# Reshaping a minibinder for a Planctomycetota protein

The target is a sulfatase-modifying factor enzyme-like domain-containing protein from Planctomycetota, possibly a single domain of it.

Target sequence: MDLVAVPPGEFIMGSSPRERGHSRYQGPQHRVRITGGFYMGAHEVTQGQYEEVMGTDPSAFRGPRRPVEMVTWNDAREFCRRLSQGEGLTYRLPTEAEWEYACRAGSTTAYSFGDGWDDQGDYLLGGYAWYGRNSDEQTHEVGQKPPNAWGLHGMLGNVREWCQDWFGEYYYWQSPVNDPAGPASGRSRVLRGGSWRSSGADCRSAAREGYTPTVAREYIGFRVVCDPGG

The starting binder, a helical minibinder of 82 residues: MSKRIEKKLEELEKLIEELRELSLGLDLEEGYELKDEVFDIQMKVYEDVEDEDYDEEEVEEDIDEMEEYIDKMKKVIKKLKQ

Co-folded model of the target and the binder:
Amino acid sequence: MDLVAVPPGEFIMGSSPRERGHSRYQGPQHRVRITGGFYMGAHEVTQGQYEEVMGTDPSAFRGPRRPVEMVTWNDAREFCRRLSQGEGLTYRLPTEAEWEYACRAGSTTAYSFGDGWDDQGDYLLGGYAWYGRNSDEQTHEVGQKPPNAWGLHGMLGNVREWCQDWFGEYYYWQSPVNDPAGPASGRSRVLRGGSWRSSGADCRSAAREGYTPTVAREYIGFRVVCDPGG
Amino acid sequence: MSKRIEKKLEELEKLIEELRELSLGLDLEEGYELKDEVFDIQMKVYEDVEDEDYDEEEVEEDIDEMEEYIDKMKKVIKKLKQ
Repeated sequence: MDLVAVPPGEFIMGSSPRERGHSRYQGPQHRVRITGGFYMGAHEVTQGQYEEVMGTDPSAFRGPRRPVEMVTWNDAREFCRRLSQGEGLTYRLPTEAEWEYACRAGSTTAYSFGDGWDDQGDYLLGGYAWYGRNSDEQTHEVGQKPPNAWGLHGMLGNVREWCQDWFGEYYYWQSPVNDPAGPASGRSRVLRGGSWRSSGADCRSAAREGYTPTVAREYIGFRVVCDPGG
Repeated sequence: MSKRIEKKLEELEKLIEELRELSLGLDLEEGYELKDEVFDIQMKVYEDVEDEDYDEEEVEEDIDEMEEYIDKMKKVIKKLKQ
């Protein structure tokens, strides 16, 4: 796995009502502290990586360097378990807070690169993400768009990414400051980042949604994190 | 955006943060309706201030509605501080 070291730190999670595209469950904004550093996959898990660990490739859009998709939340968890066993390290899905922290890479804007429009009024997202307007209705190989400031690729678009947390519609009203892990139970797991079929608004750092953990889609994949000292 | 609206929105935001601090780690399902109402009024006011036809009557209506939810939030906060 190509991993990026993510430092401990604080950030403001969520979006304000002033952010273009802000929606009901993306607020209120709140301070979050990531108390320990971790490693994160530099890109989504590829079909080649998934097949090497799991022995199969479920993806609809075939290519060994494309992100794996057509994986459930449960499949992604099993991938992390097997990878951990094979490497003697601790791999897992990111928490929602870890995902947004890493995606932002220090930014406070709608996207890690800015607010999506330059001073000429042009929409800039296509230079940074594979999404509904530029993807030709498919996934693309990982690493083709510029990374964020911390070296992470594909945090915007391509495939939506499973996170560890249950999705809580109102969780941000009660989220603790230190290492929030989502509600204790739920019906849906968190997806982040938008996909090849998403609107630009769904690719914002703060955009979030819940999805049934037993269902697979051609626009849903994942990336891993690795705890130091496994 | 008028200073009156701006000040009221700031008051609402401070109460949101205070309610969050009192609710850390608690899933207060009873408060979901109020949380939805607070979201709705914030979005309505931010949309209204961008409307070219936003007039003083609408400003007063928005302020009155925000004050209603501010009062509701203060009651919840007071109850949680017991």

The site is mostly loops and draws on two stretches of the target. One runs from I12 to R31 and includes the positively charged R18 and R24. The other runs from Y170 to V177 and includes the helical residues Y172, W173 and Q174.

All structures and binding outcomes here are computed rather than measured. Each design changes the running best, which is initially the starting binder, and only improvements are carried forward.

## Design 1: D36F

What's the binding outcome of D36F?

Result: A large predicted reduction. D36, on the binder's second helix, forms a salt bridge with target R24 and both hydrogen-bonds to and rests against target Y170. With phenylalanine, the binder cannot be placed reliably, probably because a ring cannot replace the carboxylate's polar interactions.

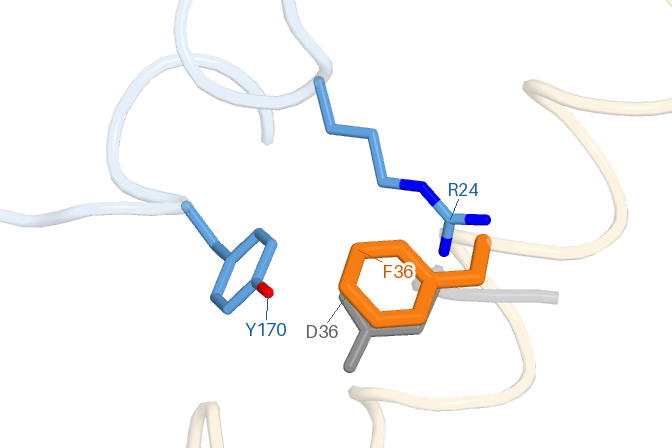
Binder change D36F, with the old side chain in gray, the new in orange, and target R24 and Y170 in blue. Dashes in these pictures mark polar contacts in a single prediction; the text counts only contacts that most of the models share.

## Design 2: R20A and L24I

Statement: R20A with L24I would impair recognition of the target. True?

Result: True, predicted recognition falls sharply. R20, on the binder's first helix, lies against target P28, H30 and W173 and hydrogen-bonds to the target backbone at Y172 and S175. Binder L24, in the following loop, only grazes the target. No dependable complex emerges. Truncating the arginine is the likelier cause, though neither change is tested alone.

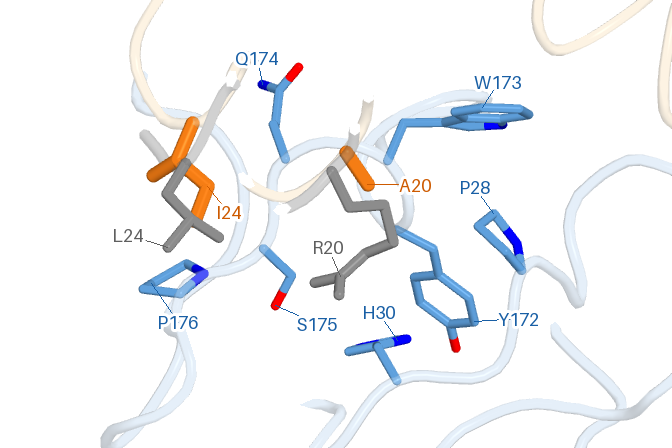
Binder changes R20A and L24I near target P28, H30 and Y172 to P176.

## Design 3: E13L, D36E and Q42R

Are E13L, D36E and Q42R a gain-of-affinity combination?

Result: No, predicted affinity drops steeply. Binder E13 has no stable partner beforehand, while binder Q42 touches target P17. The variant's position is uncertain. D36E keeps its charge but may reach too far, and Q42R adds positive charge near a basic target loop.

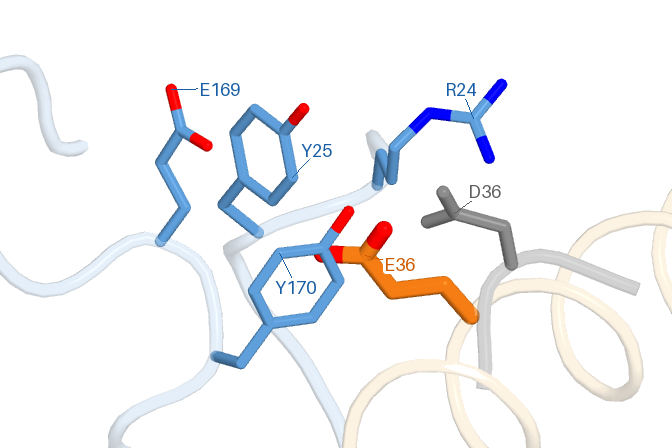
Binder change D36E beside target R24 and Y170.

## Design 4: R20Q, Y32W and K35Q

Which label fits R20Q, Y32W and K35Q together: beneficial, detrimental, or neutral?

Result: Strongly detrimental in the prediction. In the running best, binder Y32 and K35 lean on target Y170, and K35 also meets target W173. The variant has no convincing binding mode. Glutamine may be too short to reproduce the hydrogen bonds of binder R20, but any of these changes could contribute.

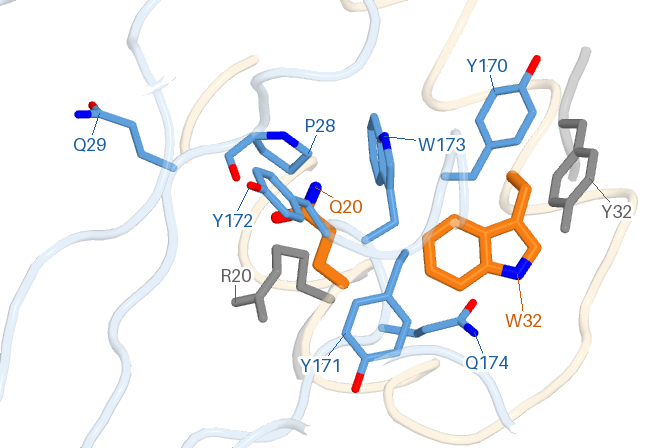
Binder changes R20Q and Y32W near target P28, Y170 and W173.

## Design 5: S23T

What happens to binding with S23T?

Result: It is predicted to weaken greatly. Binder S23 only brushes target W173 and Q174, yet threonine leaves the complex unresolved. Such light contact does not explain the loss, although a branched side chain may fit poorly at this helix end.

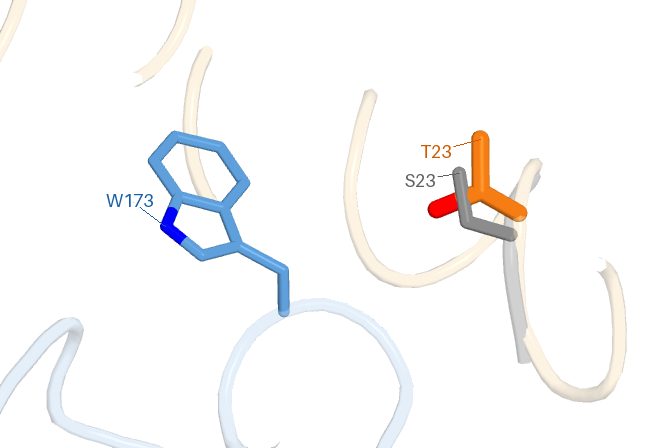
Binder change S23T beside target W173.

## Design 6: D36Q and F39Y

Statement: D36Q with F39Y would impair recognition. True?

Result: True, modelled recognition is badly impaired. D36Q removes a charge that pairs with target R24, and F39Y adds a hydroxyl to a ring lying against target S23 and R24. No trustworthy arrangement results. Charge loss would agree with D36F, but the tyrosine may also matter.

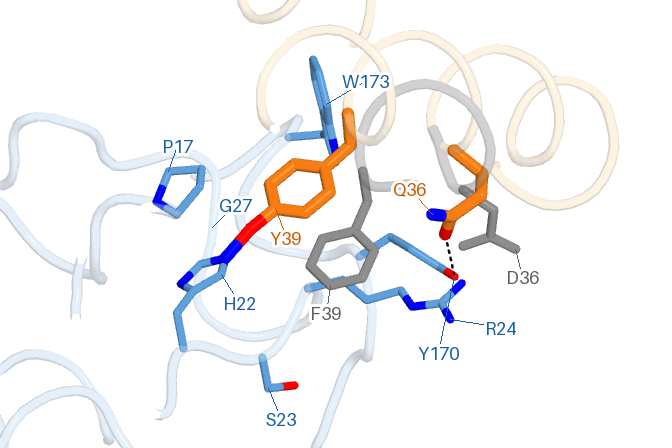
Binder changes D36Q and F39Y around target S23, R24 and Y170.

## Design 7: E17F and K35W

Do E17F and K35W together bring a gain of affinity?

Result: Yes, predicted affinity improves greatly. Binder E17 has no lasting contact, whereas F17 settles against target I12, Q29 and H30. Binder W35 keeps the lysine's contacts with target Y170 and W173 and extends to target R24, G27 and P28. The rings plausibly bury more surface, though their contributions cannot be separated.

Elsewhere, binder E13 gains a hydrogen bond to target S16 and binder E21 a salt bridge with target R31, while binder I16 and G25 lose contacts. Both changes enter the running best.

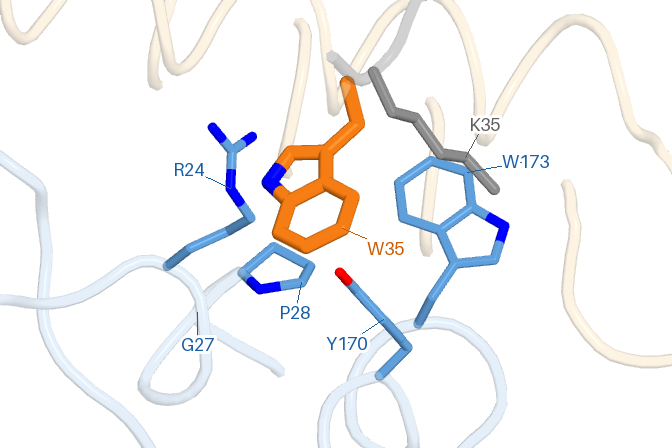
Binder change K35W among target R24, G27, P28, Y170 and W173.

## Design 8: L19I, R20Y and F39W

Is the combination of L19I, R20Y and F39W beneficial, detrimental, or neutral?

Result: Highly detrimental to predicted binding. Each new side chain keeps its predecessor's packing partners, but binder Y20 lacks the arginine's hydrogen bonds to the target backbone at Y172 and S175. Binder F17 also loses touch with target I12 and Q29. This suggests that packing alone is insufficient at binder position 20.

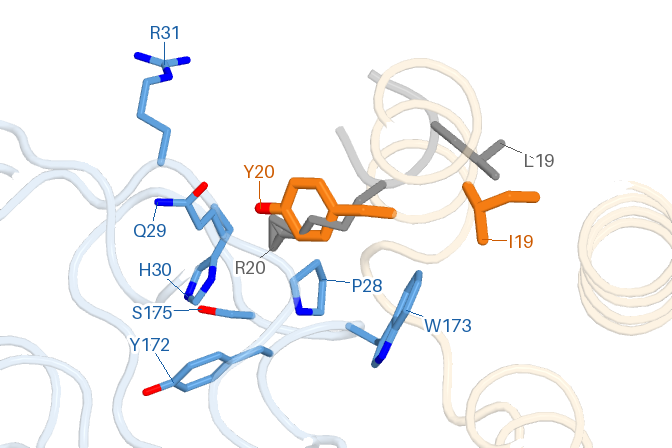
Binder changes R20Y and L19I near target P28, H30, Y172, W173 and S175.

## Design 9: E13D, D40E and M43W

What's the binding outcome of E13D, D40E and M43W?

Result: A large computed reduction. Beforehand, binder E13 hydrogen-bonds to target S16, binder D40 pairs with target R24, and binder M43 touches target P17. Afterwards, the binder has no clear placement. Charge is conserved, so altered acid reach or tryptophan's bulk may be responsible.

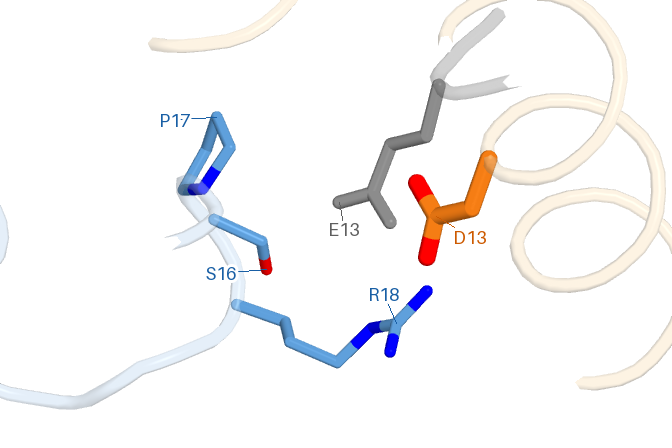
Binder change E13D beside target S16, P17 and R18.

## Design 10: E10D, L26I and G31L

Statement: E10D, L26I and G31L would impair recognition. True?

Result: Not true; predicted recognition improves. Binder D10 forms a salt bridge with target R18, and the backbone of binder I26 hydrogen-bonds to target Q174, where neither original residue has a steady contact. Binder L31 loses glycine's faint touch on target W173.

The binder backbone at S23 and G25 also bonds to target Q174, although binder E21 and W35 give up contacts. The gain may reflect the new charge pair, a better-seated loop, or both. All three changes join the running best.

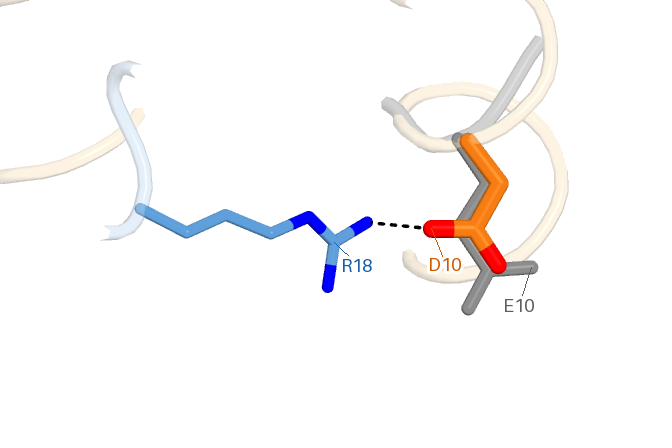
Binder change E10D beside target R18.

## Design 11: E13W, I16A and S23Y

Do E13W, I16A and S23Y raise affinity?

Result: No, expected affinity is far lower. Binder E13 now touches target P17 and pairs with target R18, binder I16 skims target P28, and binder S23 hydrogen-bonds to the backbone of target W173. The variant cannot be positioned with confidence, perhaps because bulky rings disrupt those polar contacts.

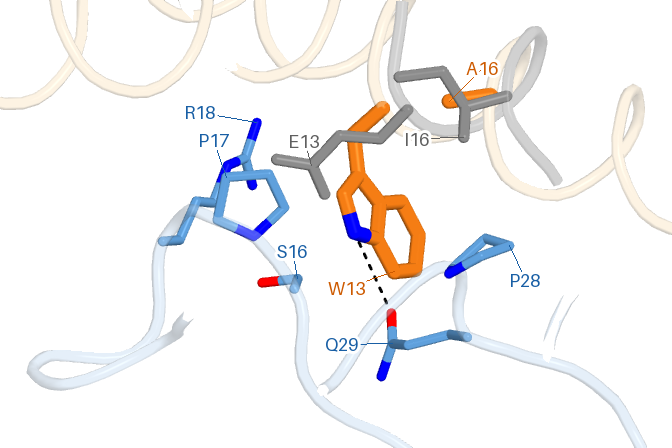
Binder changes E13W and I16A near target P17, R18 and P28.

## Design 12: F17H, L24S and F39E

Which label suits F17H, L24S and F39E: beneficial, detrimental, or neutral?

Result: Detrimental, as modelled. Binder H17 loses phenylalanine's packing against target Q29 and H30. Binder S24 trades contact with target Q174 for a hydrogen bond to the backbone of target S175. Binder E39 gives up packing against target S23 and R24 for hydrogen bonds to target W173 and the target backbone at Y25. The new bonds apparently fail to repay the lost hydrophobic contact.

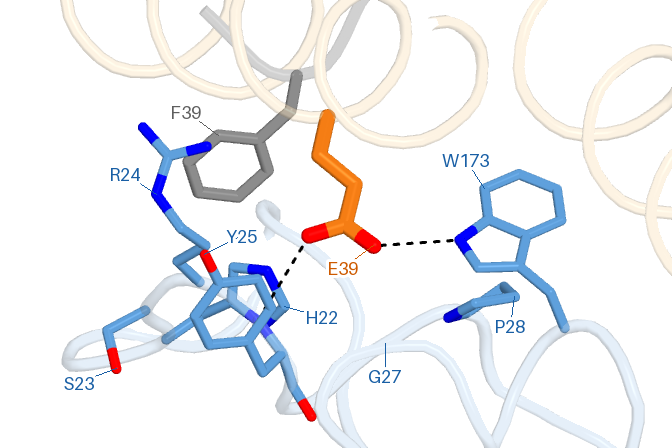
Binder change F39E among target S23, R24, Y25 and W173.

## Design 13: S23T and D27E

How does binding respond to S23T with D27E?

Result: With a large predicted reduction. Binder T23 retains the hydrogen bond to the backbone of target W173, and binder E27 still touches target Q174, adding a bond from its own backbone. Binder L19 loses contact with target W173 as binder I16 gains it. These exchanges offer no clear explanation, but design 5 makes threonine the suspect.

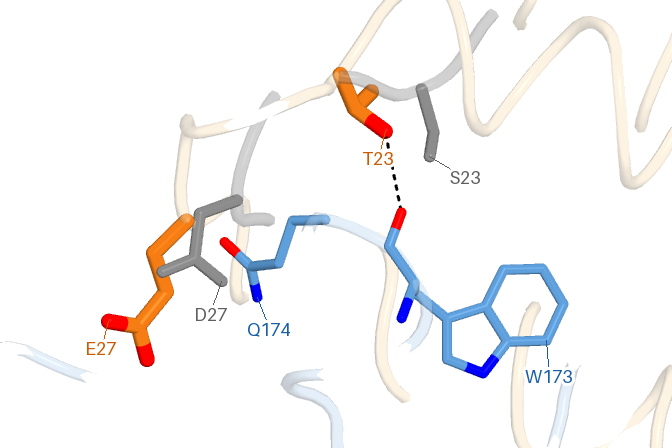
Binder changes S23T and D27E beside target W173 and Q174.

## Design 14: L24P

Statement: L24P would impair recognition. True?

Result: Not true; recognition is predicted to improve. Binder L24 rests against target Q174, whereas proline only grazes target W173 to P176. Nearby, binder S23 now packs against target W173, binder G25 bonds backbone to backbone with target Q174, and binder D27 hydrogen-bonds to that glutamine. These replace the earlier bonds from the backbone of binder S23, G25 and I26. Proline restricts backbone rotation and may hold the loop in a favorable shape. L24P joins the running best.

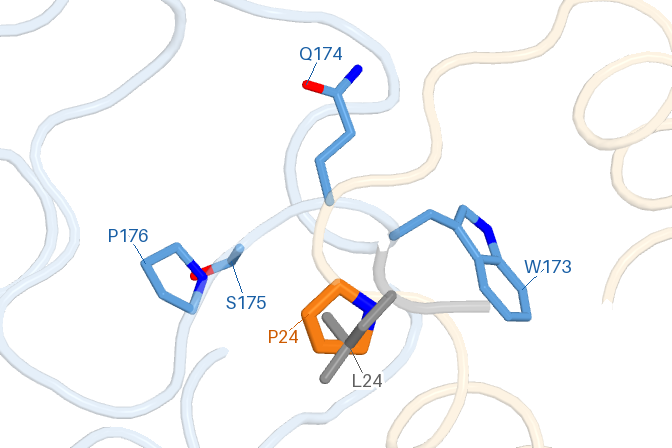
Binder change L24P near target W173, Q174, S175 and P176.

## Design 15: E6D

Is E6D a gain-of-affinity substitution?

Result: No, it greatly reduces predicted affinity. Either acid makes only glancing contact with target R18, so the local contacts do not explain this. Farther away, binder F17 loses target I12 and H30, and binder S23 loses its packing against target W173, hinting that the first helix shifts.

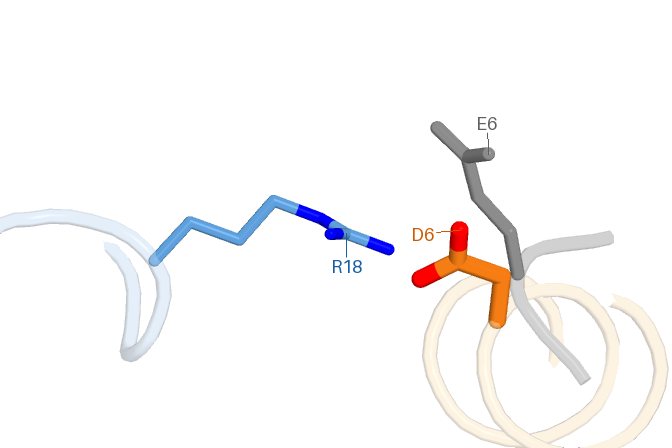
Binder change E6D near target R18.

## Design 16: E13R, D36L and D40A

Beneficial, detrimental, or neutral: which describes E13R, D36L and D40A?

Result: Severely detrimental to computed binding. Binder D36 and D40 supply the salt bridges to target R24, and binder E13 pairs with target R18. With those charges removed or reversed, no credible complex is found, probably because the binder no longer complements the target's basic loop.

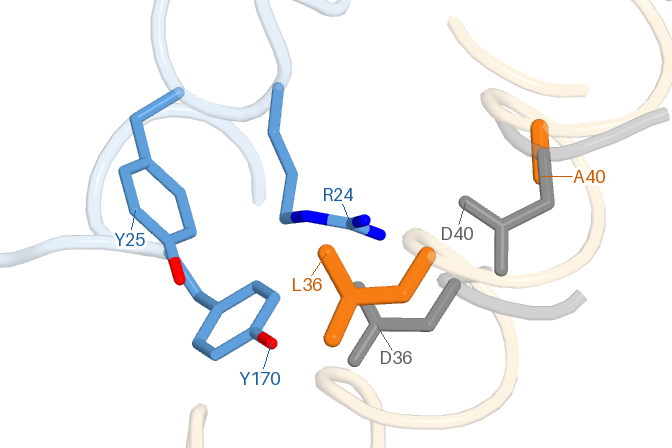
Binder changes D36L and D40A beside target R24, Y25 and Y170.

## The resulting binder: E10D, E17F, L24P, L26I, G31L and K35W

Design 14 is the overall best. It has a confidently modelled interface and is predicted to bind far better than the starting binder.

Final sequence: MSKRIEKKLDELEKLIFELRELSPGIDLEELYELWDEVFDIQMKVYEDVEDEDYDEEEVEEDIDEMEEYIDKMKKVIKKLKQ

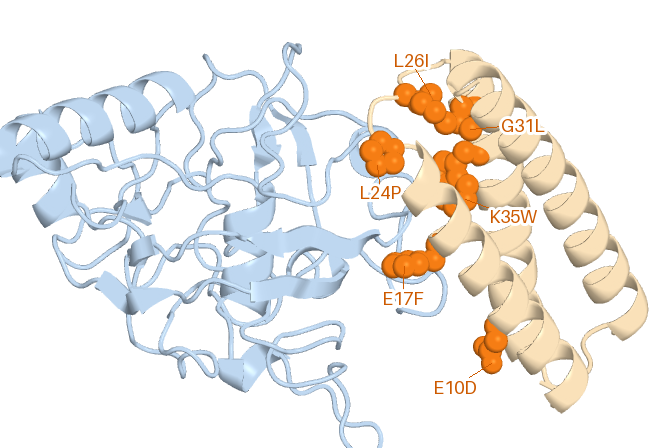
The whole final complex, with the target in pale blue, the binder in pale orange, and side chains that differ from the start as orange spheres.

## What this target wants from a binder

The predictions favor acids facing the target's arginines: binder D10 and E13 at target R18, and binder D36 and D40 at target R24. They also favor aromatic packing, with binder F17 on target I12, Q29 and H30, binder W35 on target P28, Y170 and W173, and binder F39 on target S23 and R24.

Around target Y172 to S175, the favored binder has arginine at position 20 to combine packing with hydrogen bonds, a small serine at 23, and proline at 24 in the loop that meets target Q174.

The predictions argue most directly against the binder changes D36F, S23T and E6D, each tested alone. Combined changes also caution against replacing binder R20, making binder F17 and F39 polar, or stripping the interface acids. Even a change that preserves charge can shift predicted binding substantially.